# Side-chain replacements in a nanobody against PleD

The target is the response regulator PleD, possibly a single domain of it: MTTKRILIIDDDDGVRDIIQISLEVAAGWEVITACCGTEGLQLAQSEQPDAILLDVMMPDMDGATTFKRLQANPATQQIPTILLTAKAKMSEKQQFIALGVTGVITKPFEAMDLVDQIRTLLRWTN

The starting nanobody, numbered sequentially along its chain: QVQLQESGGGVVGPGGSLRLACAFSGRTLNLFPVAWFRQTPGEERDFVAAINLINGKRSYGDFVEGRFTITRDNAKNTVNLQMNFLKPEDTADYYCAADDGSTGSLGFNYWGQGTQVTVSS

Predicted complex (target, then binder):
């Protein structure tokens, strides 16, 4: 069984719940949730997920800071990270990739499309 | 404060090679990443290559197709871009950029003045 384990880092309880249900129902993936950047850093290290979905706009420790800390930590720097963002300009996406982000998913997203987008960005097979 | 200075631009024929250098003055231990971008007049800036100075990870824009290599030279305090098999479409101003982690957003807050690369037949 090649069940994937995804960590979701997003401060919005509703968005986090929708993503979790979507991934569990549509893909059968195991989902780990974090409500903030600090918790996300701890869980990324302890749980060693196959990938991270990271919301950009979070209070206190935003997604940019969270991502930079993930990349600075040898225990988590190899885990591919996909950003969830409302911004979709090509120049912004290129800067995100230059910073080491594996991919970008634009909000709002369709629940059915989310799994396919993740598989495409991470080059995962069914 | 970080200051960036590009060098190594010039004119070369198709298939030729150039080596760009980005020299830093100031705090270099906190830079991640250092990146090269390019821009043609009237177009948006394109990502060329990046290196994370903390963990050594490198990334490249899709159009690079294995032709460019980004490296760090600690002795000279530079980040270099070796460009091989240059094509006319590689003609652009090339900019070095850096992020020192001081902002709360994903972006680059230090930019050089640019160096012109011209590939002409």
């Amino acid at each position: 069984m090649t069940t994937k384990r995804i960590l979701i880092i997003d401060d919005d309880d509703g968005v986090r719940d929708i993503i979790q249900i979507s991934l569990e129902v549509a893909a059968g993936w195991e989902v780990i949730t974090a409500c903030c950047g600090t918790e996300g850093l701890q869980l990324a290290q302890s749980e060693q997920p196959d990938a991270i979905l990271l919301d950009v706009m979070m209070p206190d420790m935003d997604g940019a800071t969270t991502f930079k800390r993930l990349q600075a930590n040898p225990a988590t720097q190899q885990i591919p990270t996909i950003l969830l963002t409302a911004k979709a300009k090509m120049s912004e996406k290129q800067q995100f990739i230059a910073l080491g982000v594996t991919g970008v998913i634009t909000k709002p997203f369709e629940a059915m499309d989310l799994v396919d987008q993740i598989r495409t960005l991470l080059r995962w097979t069914n | 404060q970080v200051q960036l200075q590009e060098s190594g631009g010039g004119v070369v024929g198709p298939g030729g090679s150039l080596r760009l250098a980005c020299a830093f003055s100031g705090r270099t231990l906190n830079l991640f990443p250092v990146a090269w971008f390019r821009q043609t007049p009237g177009e948006e800036r394109d990502f060329v290559a990046a290196i994370n100075l903390i963990n050594g990870k490198r990334s490249y824009g899709d159009f690079v197709e294995g032709r460019f290599t980004i490296t760090r030279d600690n002795a000279k305090n530079t980040v270099n871009l070796q460009m091989n098999f240059l094509k006319p479409e590689d003609t652009a101003d090339y900019y070095c950029a850096a992020d020192d982690g001081s902002t709360g957003s994903l972006g680059f807050n230090y930019w050089g003045q640019g160096t012109q690369v011209t590939v002409s037949s």

All structures and binding changes described here were computed, and none was measured.

## CDR2 and the CDR3 loop

The first mutant was N55T+S59P+G104A. In CDR2, Asn55 hydrogen-bonded to the target's Gln77 and Gln71 backbone, while Ser59 grazed target Ile97 and Ala98. Gly104 in CDR3 lay near target Asp62, Ala64 and Thr65. Predicted binding was essentially unchanged, so the starting design remained the running best. Thr55 rested against Gln77 without either hydrogen bond, suggesting that those bonds mattered little here, and the other new residues made only faint contact.

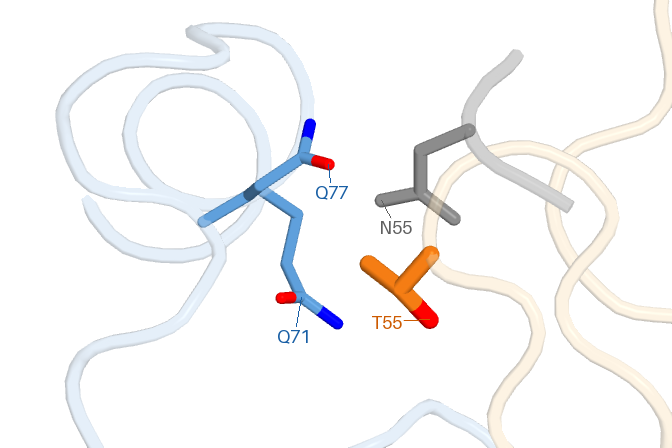
N55T beside target Gln71 and Gln77, with the old side chain gray, the new one orange and target residues blue. In every panel, a dashed line is a polar contact in that particular model; a bond that most other predictions lack is treated as absent in the text.

In I54L+S102D+G107L, Ile54 of CDR2 had brushed target Ala72. In CDR3, Ser102 had no stable contact and Gly107 skimmed target Gln95 and Leu99. Predicted binding was stronger, and this mutant became the running best. Leu54 settled against Ala72 and Leu107 against target Phe96 and Leu99, while Asp102 stayed unengaged. Burying more nonpolar surface probably helped, although no replacement was tested alone.

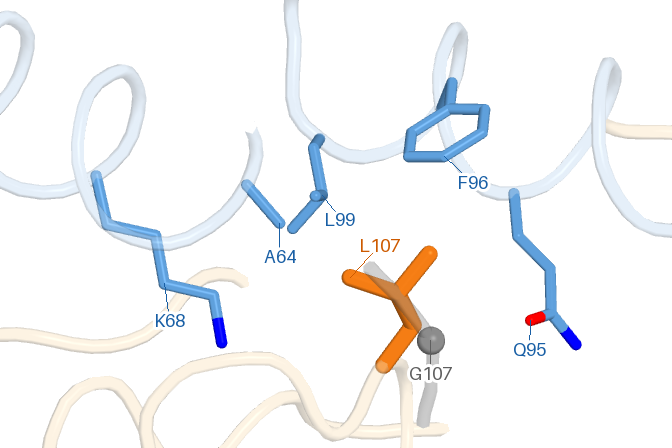
G107L with target Ala64, Lys68, Gln95, Phe96 and Leu99.

## The target helix around Gln95 and Leu99

A50G+F108Q changed Ala50 in CDR2, which lightly touched target Ala98, and Phe108 in CDR3, which lay against target Gln95, Ala98 and Leu99. The pair was predicted to be strongly deleterious. No reliable bound arrangement emerged, so new contacts could not be assigned. Exchanging an aromatic ring for a polar amide on this largely nonpolar patch is a plausible cause.

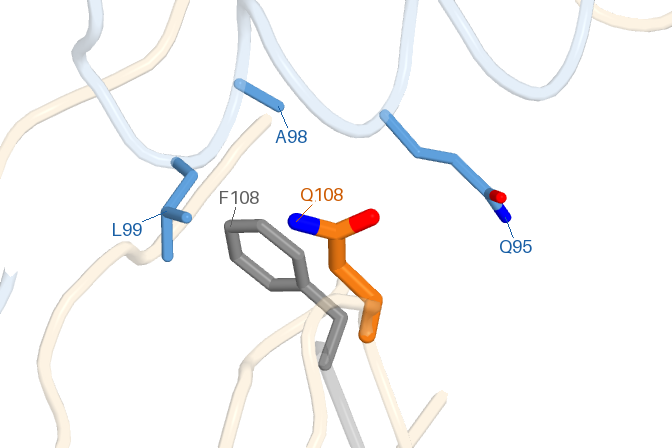
F108Q with target Gln95, Ala98 and Leu99.

N52F+L107G altered Asn52 in CDR2, at the edge of target Gln71, and removed the leucine covering target Phe96 and Leu99. Predicted binding weakened. Phe52 reached Leu99 and CDR3 gained backbone hydrogen bonds, but Gly107 only skimmed the surface. The lost leucine packing may have outweighed those gains, or the bulky ring may have suited position 52 poorly.

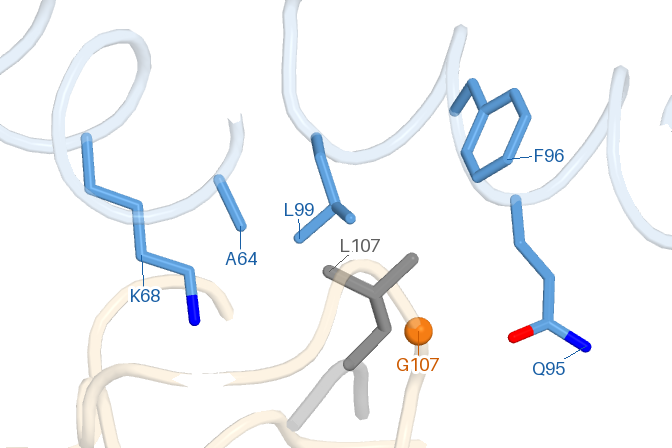
L107G with target Ala64, Lys68, Gln95, Phe96 and Leu99.

L107I+F108Y made conservative changes to the neighboring CDR3 residues that shared target Leu99, with Leu107 also touching Phe96 and Phe108 touching Gln95 and Ala98. The mutant was predicted to bind more weakly. Ile107 moved from Leu99 toward Gln95, and Tyr108 hydrogen-bonded to the Ala98 backbone but gave up its packing against Gln95. Side-chain fit may count for more here than an added polar bond.

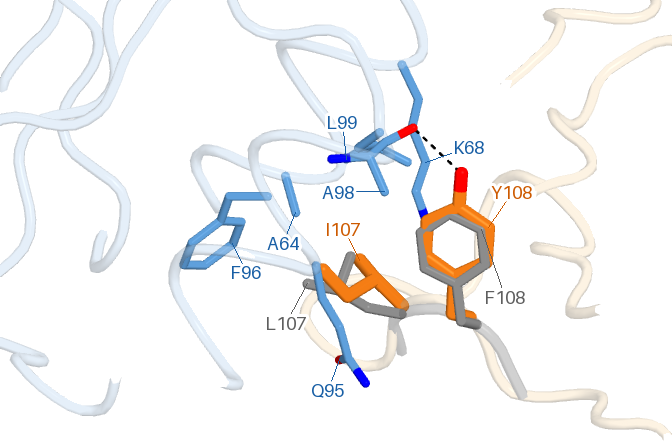
L107I+F108Y with target Ala64, Lys68, Gln95, Phe96, Ala98 and Leu99.

S105N+F108H replaced Ser105, a CDR3 hydrogen-bond partner of target Asp62, along with the Phe108 ring over target Gln95, Ala98 and Leu99. Predicted binding was much weaker, and the complex could not be modelled with confidence. Histidine is aromatic but smaller and more polar than phenylalanine, so it may cover the patch poorly. Asn105 could also have contributed.

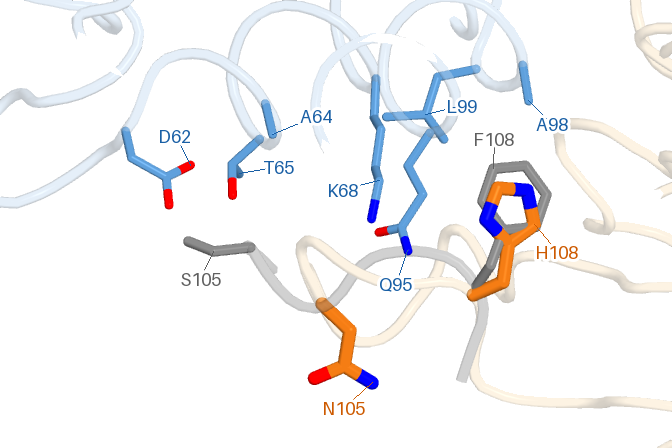
S105N+F108H with target Asp62, Ala64, Thr65, Lys68, Gln95, Ala98 and Leu99.

## CDR1, CDR3 and the helix bearing Lys68

P33T+G104D changed Pro33 in CDR1, which rested on target Leu99, and Gly104, whose backbone now hydrogen-bonded to target Lys68. The combination was predicted to be beneficial and became the running best. Thr33 kept the Leu99 contact, and Asp104 hydrogen-bonded to target Thr65 despite lying near the like-charged target Asp62. The binder's Phe32 gained packing against target Gln71 and Leu99, and its Thr103 backbone bonded to Lys68. The gain may reflect both loops settling differently.

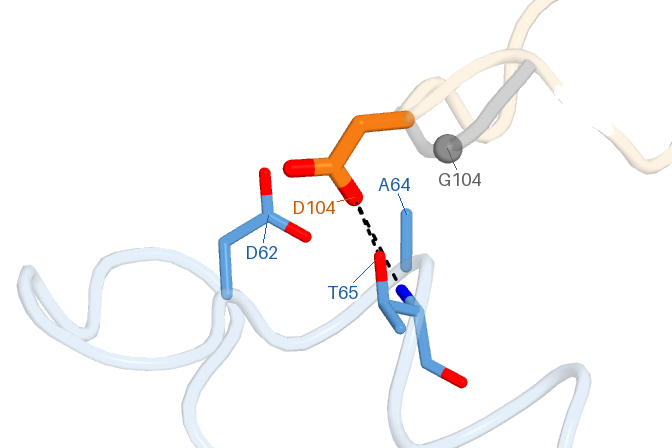
G104D with target Asp62, Ala64 and Thr65.

L107F+F108W enlarged Leu107, which by now lay against target Glu92 and Gln95, and Phe108, which retained its patch and bonded to Gln95 through its backbone. Predicted binding was far weaker. Phe107 reached target Ala64, Phe96 and Leu99, and Trp108 covered the same residues as before. However, binder Thr33, Phe37 and Asn55 lost their respective packing against target Leu99, Gln94 and Gln77. The larger rings may have pushed other parts of the interface apart.

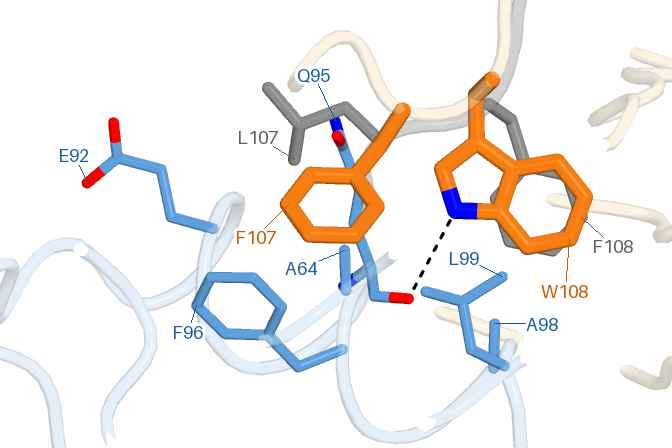
L107F+F108W with target Ala64, Glu92, Gln95, Phe96, Ala98 and Leu99.

In N52L+T103D, the original Asn52 grazed target Gln71, and Thr103 in CDR3 held target Lys68 through its backbone. These replacements were predicted to be deleterious. Leu52 made only slight contact, and Asp103 kept the backbone bond without forming a salt bridge. The binder's Asp104 and framework Trp111 lost packing against target Asp62 and Gln95, respectively. Another negative charge between binder Asp102 and Asp104 may have been unfavorable, as may the loss of Asn52.

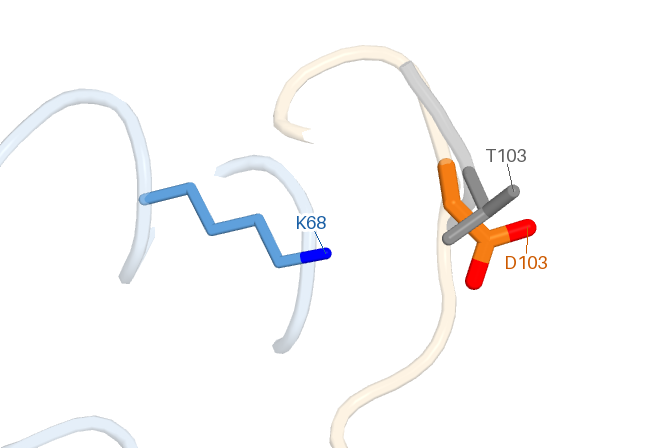
T103D beside target Lys68.

T28S+T103S removed a methyl group each from Thr28, a CDR1 residue with no lasting target contact, and Thr103, the backbone partner of target Lys68. The effect was predicted to be neutral, leaving the running best in place. Ser28 stayed clear of the target, and Ser103 preserved the bond, as expected for an interaction made by the main chain.

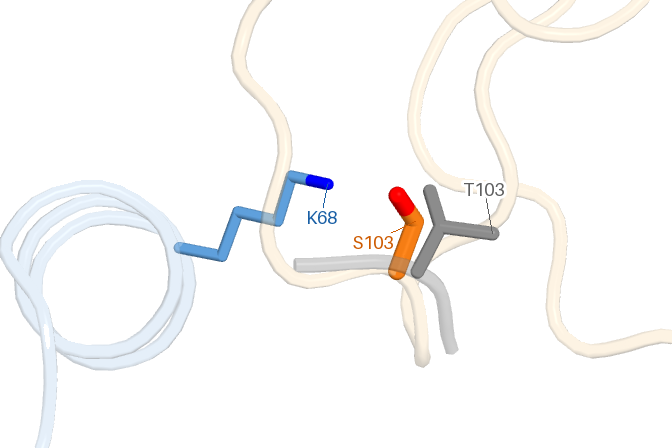
T103S next to target Lys68.

D99Q+G101E+L107V lay entirely in CDR3. Binder Asp99 formed a salt bridge with target Lys68 and touched target Leu99, Gly101 grazed Lys68, and Leu107 leaned on target Glu92 and Gln95. Weaker binding was predicted. Gln99 offered Lys68 only a neutral hydrogen bond, Glu101 scarcely reached it, and the shorter Val107 lost Glu92. A nearby acid apparently did not make up for the salt bridge, though reduced packing could also explain the result.

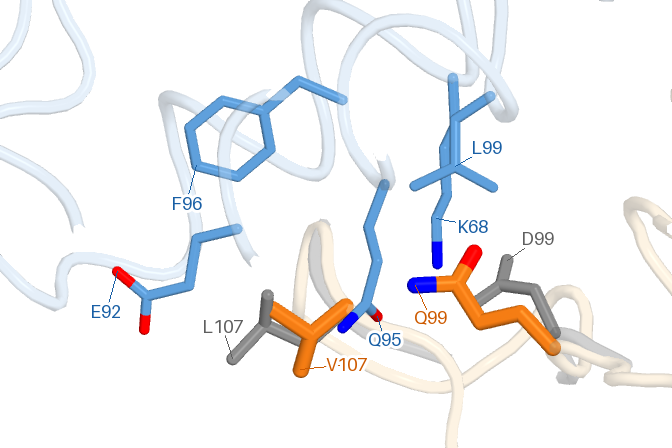
D99Q+L107V with target Lys68, Glu92, Gln95, Phe96 and Leu99.

L29I+G101V+T103S involved Leu29 in CDR1, which had no persistent target contact, Gly101 at the fringe of target Lys68, and Thr103, bonded to that lysine. Predicted binding stayed about level, and the mutant was not carried forward. Ile29 remained unengaged, Val101 remained peripheral and Ser103 kept the backbone bond. Added nonpolar bulk seems to offer little where it hardly meets the target.

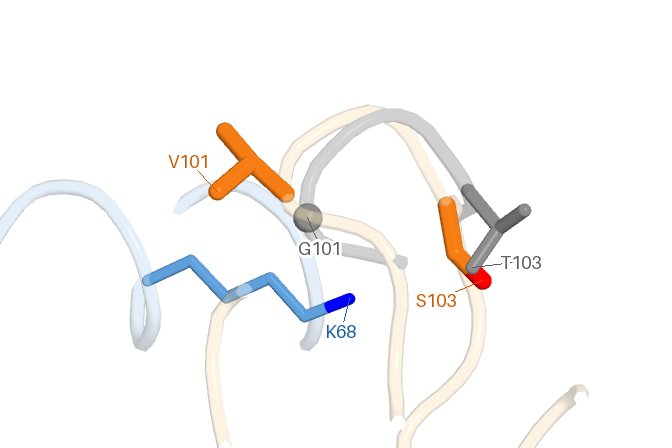
G101V+T103S beside target Lys68.

L31G+L53G+T103S removed leucines from CDR1 and CDR2, neither in steady contact with the target, and again changed the Thr103 bonded to target Lys68. Stronger binding was predicted, making this the running best. The glycines stayed off the target, but Ser103 now held Lys68 through both side chain and backbone. Binder Asn52 bonded to the target's Leu99 backbone, Leu54 reached Lys68, and framework Asp62 formed a salt bridge with target Arg123, while binder Phe32 lost its packing. Since the earlier T103S mutants were predicted to be neutral, the glycines may have let the loops rearrange.

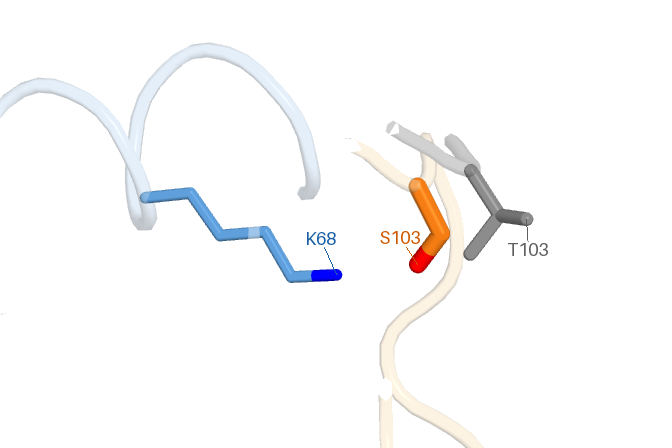
T103S with target Lys68.

## The surface spanning Lys68 and Leu99

T33N+D99S replaced binder Thr33, resting on target Leu99, and binder Asp99, which touched the same leucine and paired with target Lys68. Predicted binding became much weaker. Asn33 retained its contact, but Ser99 hardly reached either target residue. Binder Leu54 and the Asp100 backbone also let go of Lys68, and Asn52 lost its bond to Leu99. As with D99Q, removing the charge may have loosened the contacts around the lysine.

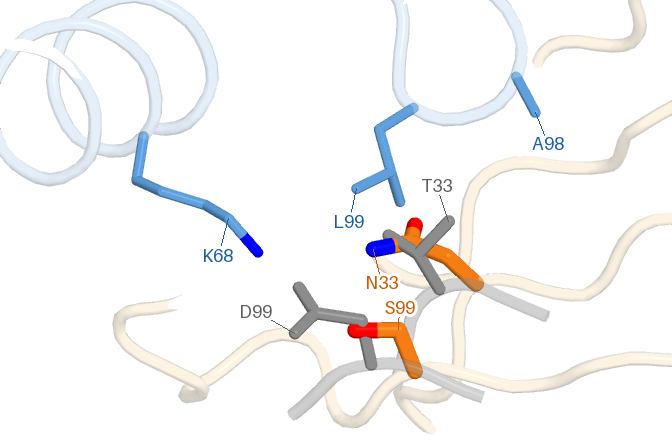
T33N+D99S with target Lys68, Ala98 and Leu99.

T33I+L54M+F108L spanned the CDRs. Thr33 touched target Leu99, Leu54 lay across target Lys68, Gln71 and Ala72, and Phe108 covered target Gln95, Ala98 and Leu99. The mutant was predicted to be highly deleterious. Ile33 kept its contact, but Met54 only brushed Ala72 and Leu108 no longer reached Ala98. The hydrogen bonds from binder Asn52 and Asp100 also disappeared. All the new side chains were hydrophobic, which suggests that shape mattered as well.

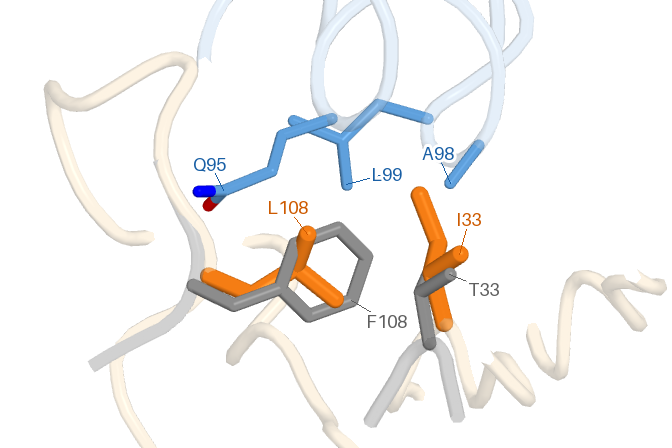
T33I+F108L with target Gln95, Ala98 and Leu99.

D104G+L106M removed the CDR3 acid near target Asp62 and replaced Leu106, which nestled among target Ala64, Leu83, Phe96 and Leu99. Predicted binding was far weaker. Gly104 and Met106 made backbone bonds to target Lys68, but the methionine did not occupy the leucine's pocket. Binder Leu107 shifted onto Phe96 and Leu99, and CDR2 lost contacts through Asn52, Leu54 and Asn55. Losing the Leu106 anchor probably outweighed any relief of charge repulsion, although the replacements were not separated.

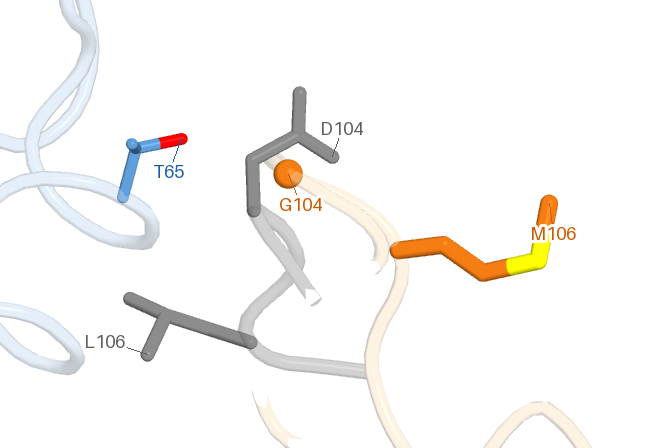
D104G+L106M near target Thr65, with the old binder laid onto the new pose.

## What the predictions favor against PleD

The best design overall carried L31G+P33T+L53G+I54L+S102D+T103S+G104D+G107L. Its interface was modelled with confidence, and its predicted binding was far stronger than that of the starting nanobody.

Its sequence: QVQLQESGGGVVGPGGSLRLACAFSGRTLNGFTVAWFRQTPGEERDFVAAINGLNGKRSYGDFVEGRFTITRDNAKNTVNLQMNFLKPEDTADYYCAADDGDSDSLLFNYWGQGTQVTVSS

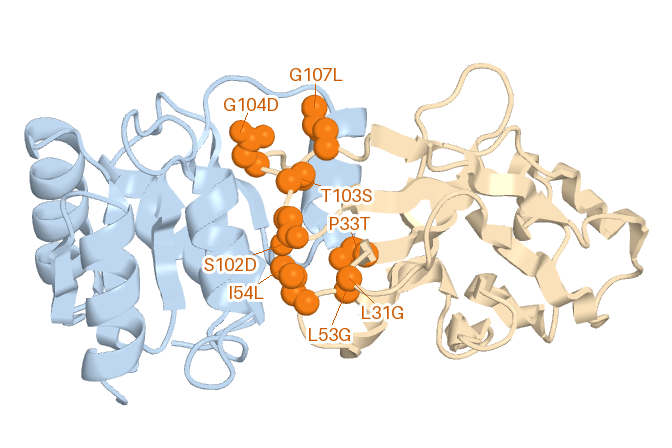
The whole final complex, with the target pale blue, the binder pale orange and side chains that differ from the start as orange spheres.

The predictions favor closely fitting nonpolar side chains on the target surface around Phe96, Ala98 and Leu99. Binder Leu106 filled the pocket, Leu107 lay along the helix, and Phe108 covered Gln95 through Leu99, supported by framework Phe37 and Phe47. Every mutant that changed Phe108 or Leu107 had weaker predicted binding, though each carried other replacements too.

At target Lys68, they favor an acid at binder position 99, a small hydroxyl side chain at 103 and a CDR3 backbone free to accept hydrogen bonds. Leucine at 54 and asparagine at 52 suited the CDR2 contacts, while threonine at 33, aspartate at 104 and glycines at 31 and 53 belonged to favorable combinations.

They argue against polar or oversized replacements for Phe108, neutralizing binder Asp99, placing large nonpolar residues at 52, and trading well-fitted packing for extra hydrogen bonds.